Shaping a nanobody against a Trichoplax thioredoxin domain protein

A tyrosine flanked by aspartates in a surface loop is the landmark of this site on thioredoxin domain-containing protein 17 from Trichoplax. The rest consists mainly of the target's N-terminal strand, its neighbouring strands and a helix. The binder is a nanobody. Nothing here has been measured: every structure and outcome is a computed prediction.

Target sequence, possibly one domain of the protein: MARLAVVGLKELLQVIAENKSRYTTIFVKYYGDYDDHGLSWCPDCVKAEPIIDKIFSELKDNVLLVSCAVGDRPKWKDQENEFRKHEIIQLKSIPTLIEWGTVRYFT

Starting nanobody: QVQLVESGGGLVQAEGSLRLSCLVSGDFLYGYSEGWYRQAPGKQREFVARILGLRTKKYADSVRGRFTISKDNSKKTLYLQMGSLQPEDTAVYYCRLILFGDYWGQGTQVTVSS

Modelled complex:
């Protein structure tokens, strides 16, 4: 399995397009941006990180995990946030883990 | 397992240049945040520069215009090009990666003489 991280919607769509044919399954983890000390401003995201990391570290399949930063706290709280407004993504909360191309959510 | 190995430090005269390198090993394609920090004697470690995601760069005010951060994902190497060096830039420089964890290198000494 492989892992990468992107910032914002444009980077997310780019890496999914570039990796679509390489991996059987692509998961996306949406979370609040990290500060200079390596901690997300989002407490629930911080709590979820080691759990998600452990689950994916045990996978042997051809899986890609994309971690996607959706903004700092003001940007996430703005209802005009690109992930909230996106016609398909329509992100409502963070952290959110999904299988790309489905509506399956994991918490 | 992620390992960071810095190189390129040394002694340089004021107004000189150095390029620091950080080789990143591990099972990943891109990091969330890759950056440089420094610690001068008797001071706290301070932020220098970082790349967020694929291309977003940020710099501390004290180095903006003089230092350039870049990376080569094919070589898994992060660079810090340091120009117009001054004695106050003397410090141990650390490479840092945030990707499913917070990882630091061992540091490389940069000494700028007057």
């Amino acid at each position: 399995m492989a892992r990468l991280a992107v910032v914002g919607l444009k980077e997310l769509l780019q890496v999914i397009a570039e990796n679509k044919s390489r991996y059987t399954t692509i998961f996306v983890k949406y979370y609040g941006d990290y500060d200079d000390h390596g901690l997300s401003w989002c407490p629930d995201c911080v709590k979820a990180e080691p759990i998600i990391d452990k689950i994916f570290s045990e996978l042997k399949d051809n899986v890609l995990l994309v971690s996607c930063a959706v903004g700092d706290r003001p940007k996430w709280k703005d209802q005009e946030n690109e992930f909230r407004k996106h016609e398909i993504i329509q992100l409502k909360s963070i952290p959110t883990l999904i299988e790309w191309g489905t509506v399956r959510y994991f918490t | 397992q992620v390992q960071l190995v810095e190189s390129g430090g040394g002694l340089v005269q004021a107004e000189g240049s150095l390029r620091l390198s950080c080789l990143v090993s591990g099972d990943f394609l891109y990091g969330y945040s890759e950056g440089w920090y420094r610690q001068a004697p008797g001071k706290q470690r301070e932020f220098v520069a970082r790349i967020l995601g694929l291309r977003t760069k940020k710099y501390a005010d004290s180095v903006r215009g003089r230092f350039t951060i870049s990376k080569d994902n094919s070589k898994k190497t992060l660079y810090l090009q340091m120009g117009s060096l001054q004695p106050e830039d003397t410090a141990v420089y650390y490479c840092r990666l945030i990707l499913f964890g917070d990882y630091w290198g061992q540091g490389t000494q940069v000494t700028v003489s007057s």

Numbering is sequential along each chain, without any antibody scheme. Initially, the nanobody's CDR1 pairs backbone to backbone with target R3 and A5, CDR2 meets the helix at E11, Q14 and V15, and CDR3 reaches both the Y34 loop and a patch around L65. Each trial is made on, and compared with, the best design so far, called the template. Substitutions are always in the nanobody.

Trial 1 makes G53->H in CDR2, and the variant underperforms in silico. The glycine lies lightly against target A5, V6, V7 and E11, whereas with histidine no reliable pose emerges. There may be too little room for a ring between strand and helix.

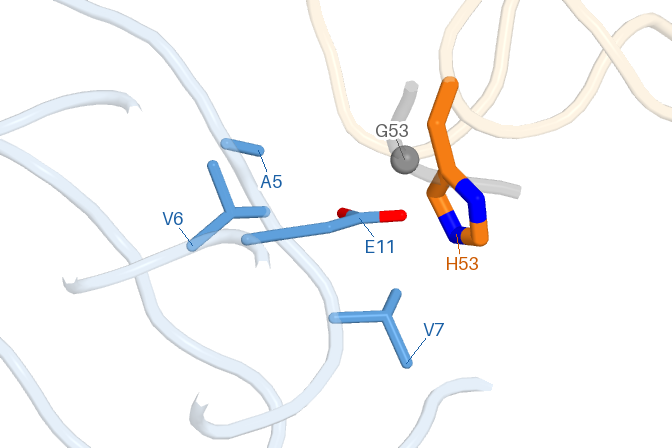
G53->H near target A5, V6, V7 and E11, with the old side chain gray, the new one orange and target residues blue. Only one of the repeated predictions is pictured each time, with dashes for its possible hydrogen bonds; the description keeps to bonds found in a majority of the models.

With Y32->F in CDR1, trial 2 sees predicted affinity fall. The tyrosine rests against target V7, Y31, Y34 and A69 and hydrogen bonds to the Y34 backbone. Phenylalanine lacks only the hydroxyl, but its placement is too uncertain to show whether that is the cause.

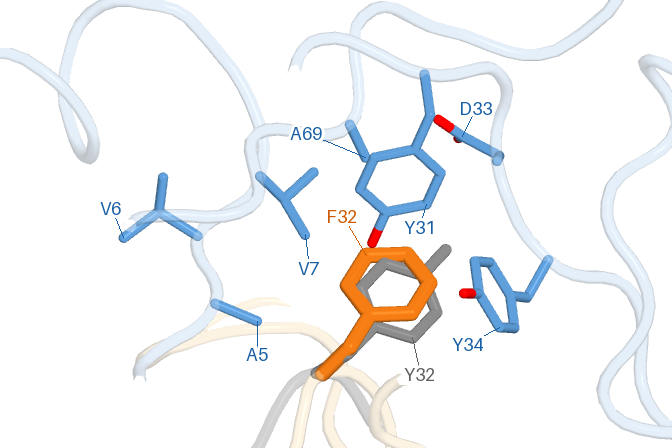
Y32->F, overlaid on the earlier pose, near target V7, Y31, Y34 and A69.

Trial 3 tries R55->G in CDR2, and the modelled interface deteriorates. The arginine hydrogen bonds to target Q14, and the glycine variant has no dependable pose. Losing that bond or loosening the loop could each contribute.

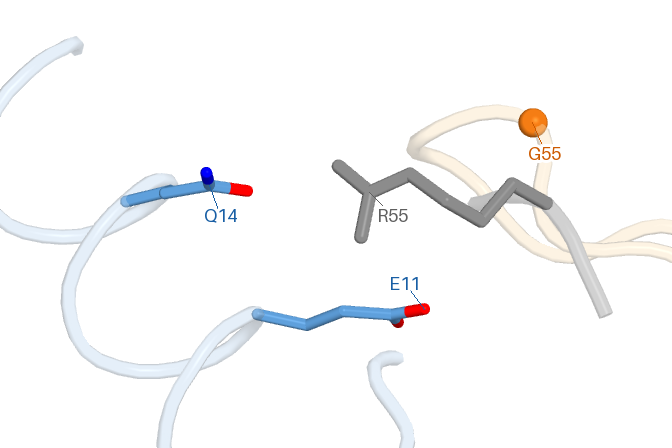
R55->G near target E11 and Q14.

Y32->R, in trial 4, underperforms in silico. A flexible, charged chain replaces the ring lying on target V7, Y31, Y34 and A69. It may suit that largely nonpolar surface poorly, though the complex is too uncertain to tell.

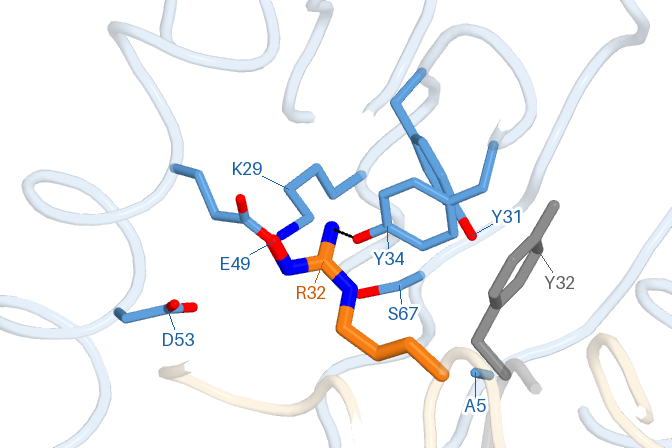
Y32->R near target Y31, Y34, E49 and D53.

Trial 5 brings Y30->S to CDR1, and predicted affinity rises sharply. The tyrosine leans on target L4 while its backbone hydrogen bonds to A5. Serine gives up the side-chain contact and keeps the bond. A small residue plausibly lets CDR1 settle against the target strand, and in this design nanobody D27 also engages R3. The variant becomes the template.

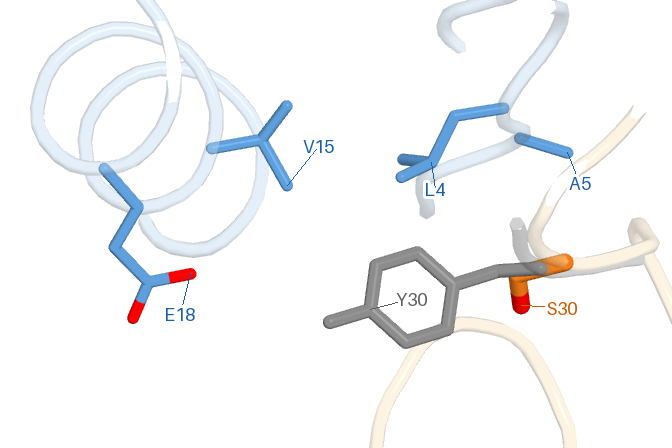
Y30->S near target L4, A5, V15 and E18.

Trial 6 combines D27->W with S30->Y, and the modelled interface deteriorates badly. The aspartate forms a salt bridge and a backbone hydrogen bond with target R3, while tryptophan merely grazes M1. Tyrosine at 30 regains L4 but loses the backbone bond to A5. The strand pairing suffers at both positions, and the blame cannot be divided.

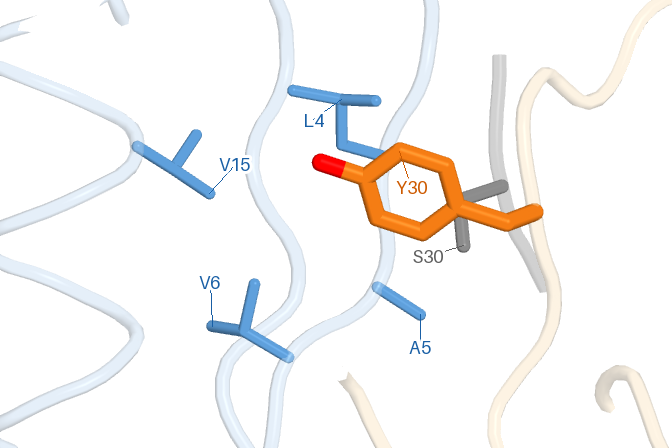
S30->Y near target L4, A5, V6 and V15.

For G53->S, in trial 7, predicted affinity falls. Serine makes more contact than glycine, touching target V6 and hydrogen bonding to E11, but the pose shifts. Nanobody T56 gains a bond to E11, and F47 and K58 reach D36. Meanwhile D27 and L29 lose their backbone bonds to R3, and L29 leaves L4. Even a small side chain here seems to displace CDR1, at a cost the new contacts do not repay.

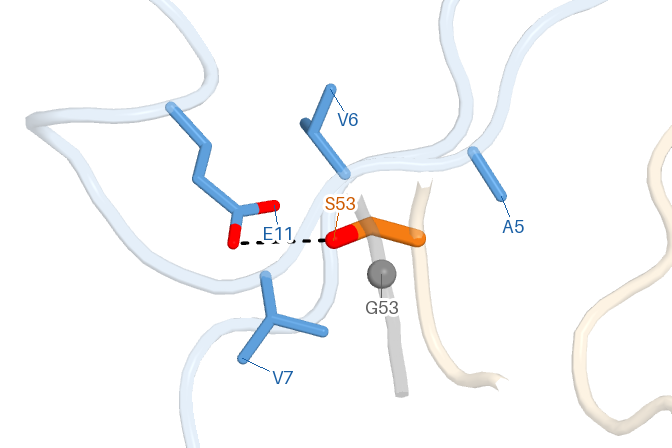
G53->S near target A5, V6, V7 and E11.

Trial 8 pairs G31->K with Y32->W in CDR1 and underperforms heavily in silico. The glycine just brushes target A5, and the tyrosine covers V7, Y34 and A69. With both enlarged, no credible pose is found. Crowding is a reasonable guess, from either substitution or both.

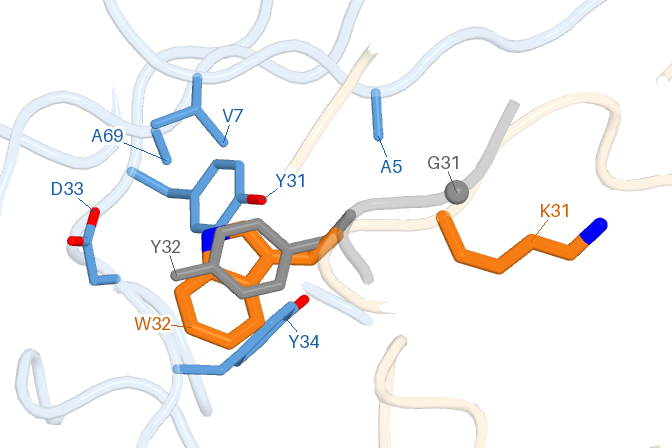
G31->K and Y32->W near target A5, V7, Y31, Y34 and A69.

In trial 9, L54->K in CDR2 comes with R96->H in CDR3, and the modelled interface deteriorates. Lysine keeps the leucine's contact and backbone bond with target E11 and adds a salt bridge to E18, but abandons the nonpolar V6 and V15. The shorter histidine loses the arginine's bond to the D36 backbone, and nanobody R55 lets go of Q14. The new charge pair apparently cannot offset these combined losses.

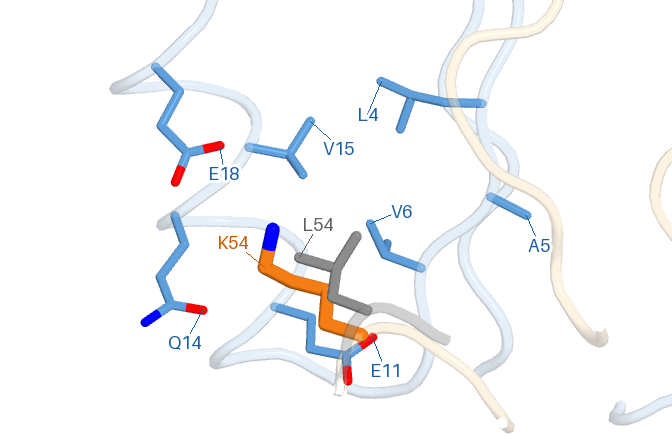
L54->K near target V6, E11, V15 and E18.

Trial 10 makes I98->L and L99->G in CDR3, and the pair outperforms the template in silico. Leucine at 98 sits on target Y34 and G38, as isoleucine does. Glycine at 99 loses a backbone bond to Y34, but nanobody F100 now also reaches L4 and A5. A more pliable loop may seat that ring better, although neither substitution is tested alone. Both are carried forward.

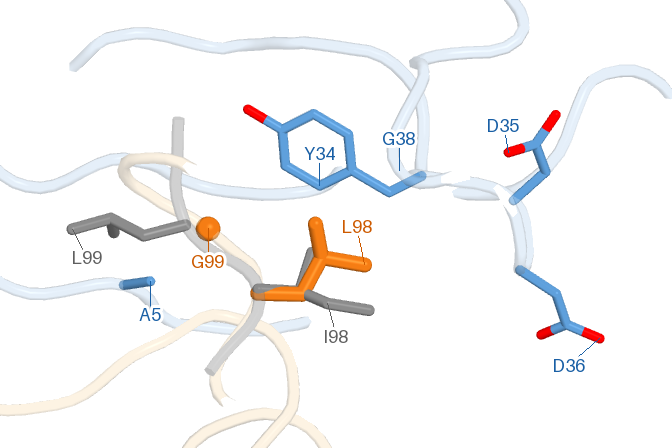
I98->L and L99->G near target A5, Y34 and G38.

D27->N with G53->P, in trial 11, sends predicted affinity down steeply. Asparagine removes the charge that pairs with target R3, and proline puts a rigid ring where glycine skims A5, V6, V7 and E11. No trustworthy pose remains to separate the effects.

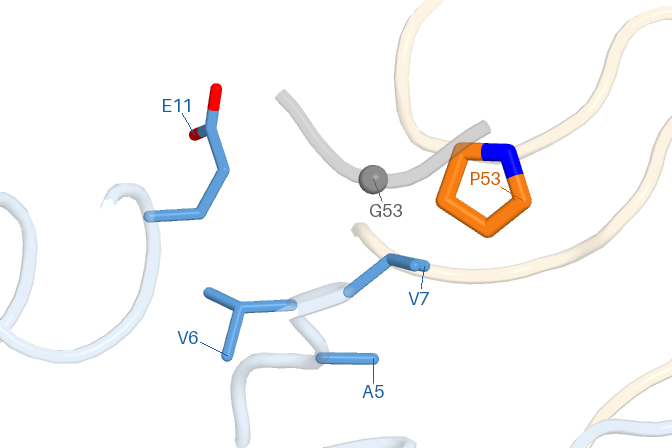
G53->P near target A5, V6, V7 and E11.

Trial 12 tests S30->L with Y32->H, and the modelled interface deteriorates markedly. Leucine touches target L4 but forfeits the serine's hydrogen bonds to A5. Histidine bonds to Y31 and stays on Y34, leaving V7, D33 and A69. Nanobody L29 also detaches from R3 and L4, and R96 from D36. Bulk at 30 again accompanies disrupted strand pairing, though histidine may share responsibility.

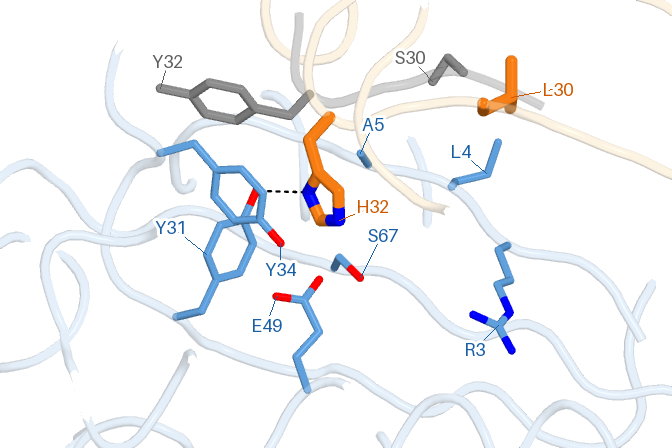
S30->L and Y32->H near target L4, A5, Y31 and Y34.

Y32->P, in trial 13, leaves predicted affinity about level. Proline trades the tyrosine's contacts with target V7, D33, Y34 and A69 for one with A5. Nanobody Y37 and F47 engage D36 and R50 bonds to the Y34 backbone, while R96 loses D36 and F100 loses A5. These exchanges seem to balance, so tyrosine is not indispensable in this setting. The template keeps it nonetheless.

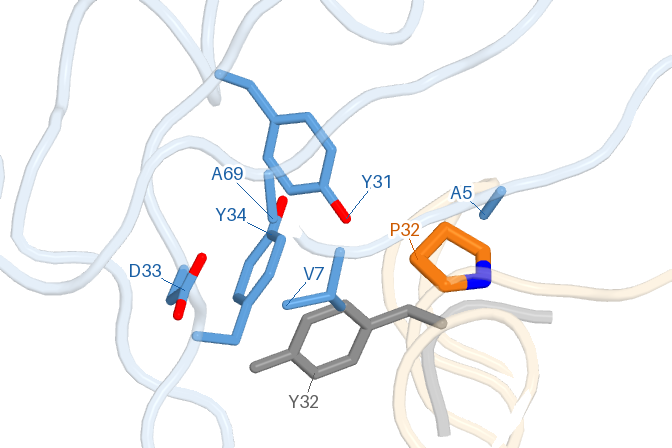
Y32->P near target A5, V7, D33, Y34 and A69.

Trial 14 joins G53->F to L98->V and underperforms severely in silico, with no convincing pose. Phenylalanine adds bulk where glycine approaches target V6, V7 and E11, and valine shortens the side chain lying on Y34 and G38. Earlier results make position 53 the suspect, but valine is not cleared.

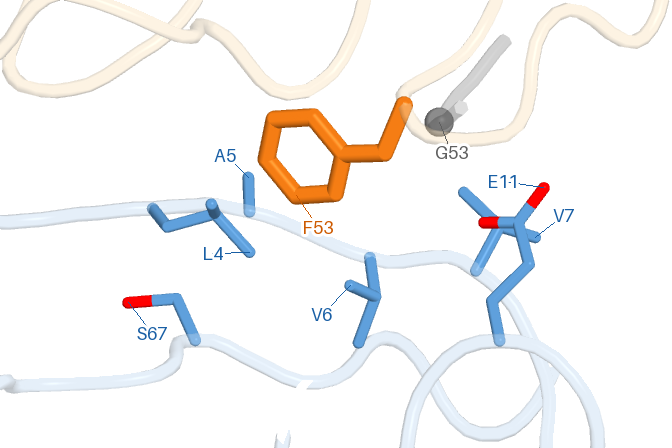
G53->F, overlaid on the earlier pose, near target A5, V6, V7 and E11.

With S30->G in CDR1 and D102->T in CDR3, trial 15 leaves the modelled interface about as good as before. Glycine drops the serine's extra bond to target A5 but preserves the backbone pairing, and residue 102 only brushes H37 either way. Nanobody L29 gains A2 and R55 forms a salt bridge with E11, while F100 loses L4. Smallness appears to matter more at 30 than the hydroxyl does. The template is unchanged.

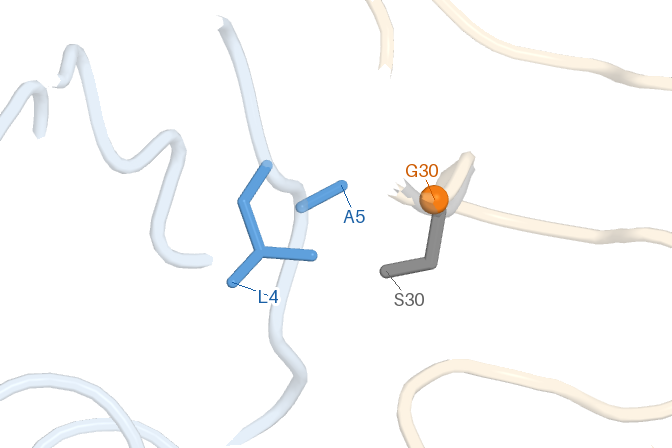
S30->G near target L4 and A5.

Trial 16 makes F28->I in CDR1, and predicted affinity rises. Both side chains lie against target R3, and the neighbouring nanobody L29 now touches A2 as well. Isoleucine's branched shape favors an extended backbone, which could suit the strand pairing, but the contacts explain the gain only partly. This is the new template.

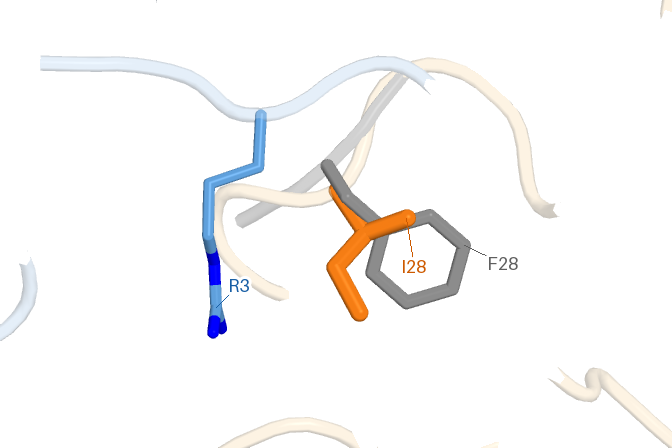
F28->I beside target R3.

R96->L, in trial 17, underperforms in silico. Arginine reaches across to hydrogen bond with the target D36 backbone, whereas leucine has no side-chain donor and makes no lasting contact. Nanobody L98 also slips off Y34, suggesting that the arginine helps hold CDR3 against this acidic loop.

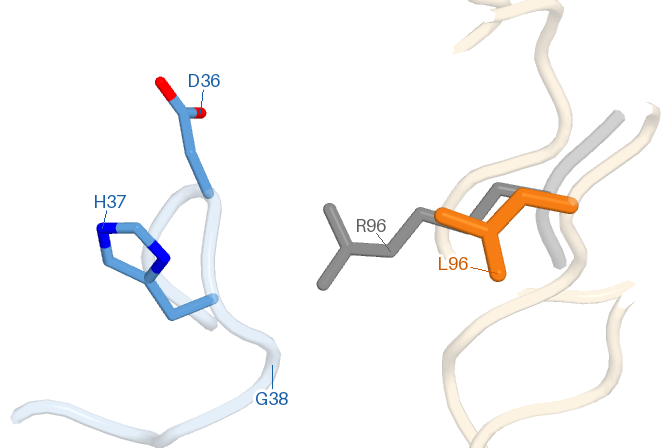
R96->L near target D36, H37 and G38.

In trial 18, L98->S makes the modelled interface deteriorate. Leucine covers target Y34 and G38, but serine keeps no consistent contact. Backbone bonds appear from nanobody G99 to Y34 and from R55 to E11, yet they seem a poor exchange for nonpolar cover on the tyrosine ring.

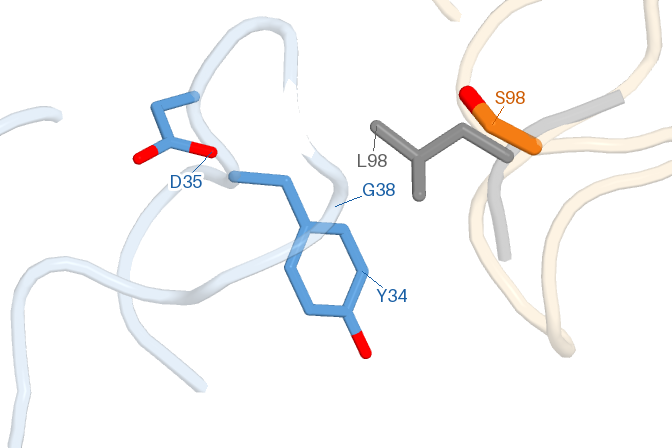
L98->S near target Y34, D35 and G38.

Trial 19 combines Y32->R with F100->Y, and predicted affinity falls a long way. Arginine leaves target V7 and A69, bonds to Y34 and forms a salt bridge with E49, but also comes close to the positive K29. Tyrosine at 100 stays on R3 and L65, exchanging snug contact with L4, A5 and S67 for hydrogen bonds to L4, L65 and S67. Charge repulsion and the cost of burying polar groups may outweigh the new bonds, though neither substitution is isolated here.

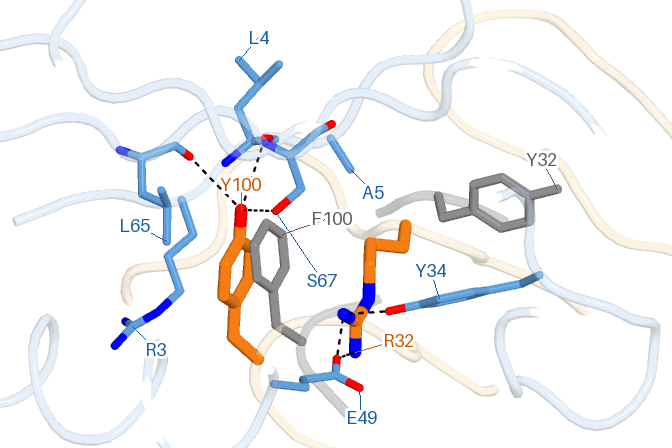
Y32->R and F100->Y near target L4, Y34, E49, L65 and S67.

The best design overall comes from trial 16 and carries F28->I, Y30->S, I98->L and L99->G. It far outperforms the starting nanobody in silico, and its interface is modelled with confidence.

Final nanobody: QVQLVESGGGLVQAEGSLRLSCLVSGDILSGYSEGWYRQAPGKQREFVARILGLRTKKYADSVRGRFTISKDNSKKTLYLQMGSLQPEDTAVYYCRLLGFGDYWGQGTQVTVSS

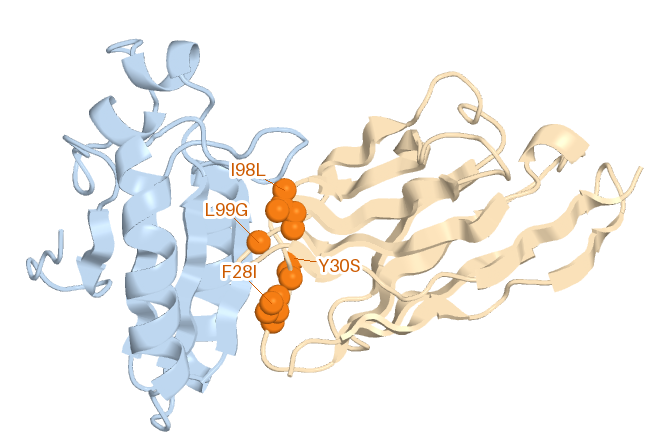
The final complex, with the target pale blue, the nanobody pale orange and side chains that differ from the start as orange spheres.

On this target, the predictions favor a binder that pairs closely with the N-terminal strand. Nanobody D27, L29 and S30 supply the backbone bonds to target R3 and A5, with an acidic side chain at 27 meeting R3. Position 28 does better with isoleucine than phenylalanine, and position 30 prefers a small residue, serine or possibly glycine. Tyrosine at 32 covers V7, Y34 and A69, and of the alternatives tried only proline holds level.

Against the target helix, the models favor glycine at nanobody position 53, leucine at 54 on V6 and V15, and arginine at 55 for E11 and Q14. The acidic loop is met by R50 and R96 at target D36, with a sizeable nonpolar residue at 98 on Y34, best seen as leucine followed by glycine. Nanobody F100 covers the patch formed by R3, L4, A5, L65 and S67.

The predictions argue against bulk at 30, any of the side chains tried at 53, and removing the arginines at 55 or 96. They also discourage giving up strand pairing or nonpolar contact for extra hydrogen bonds and salt bridges, since several variants gain such bonds while their predicted affinity falls.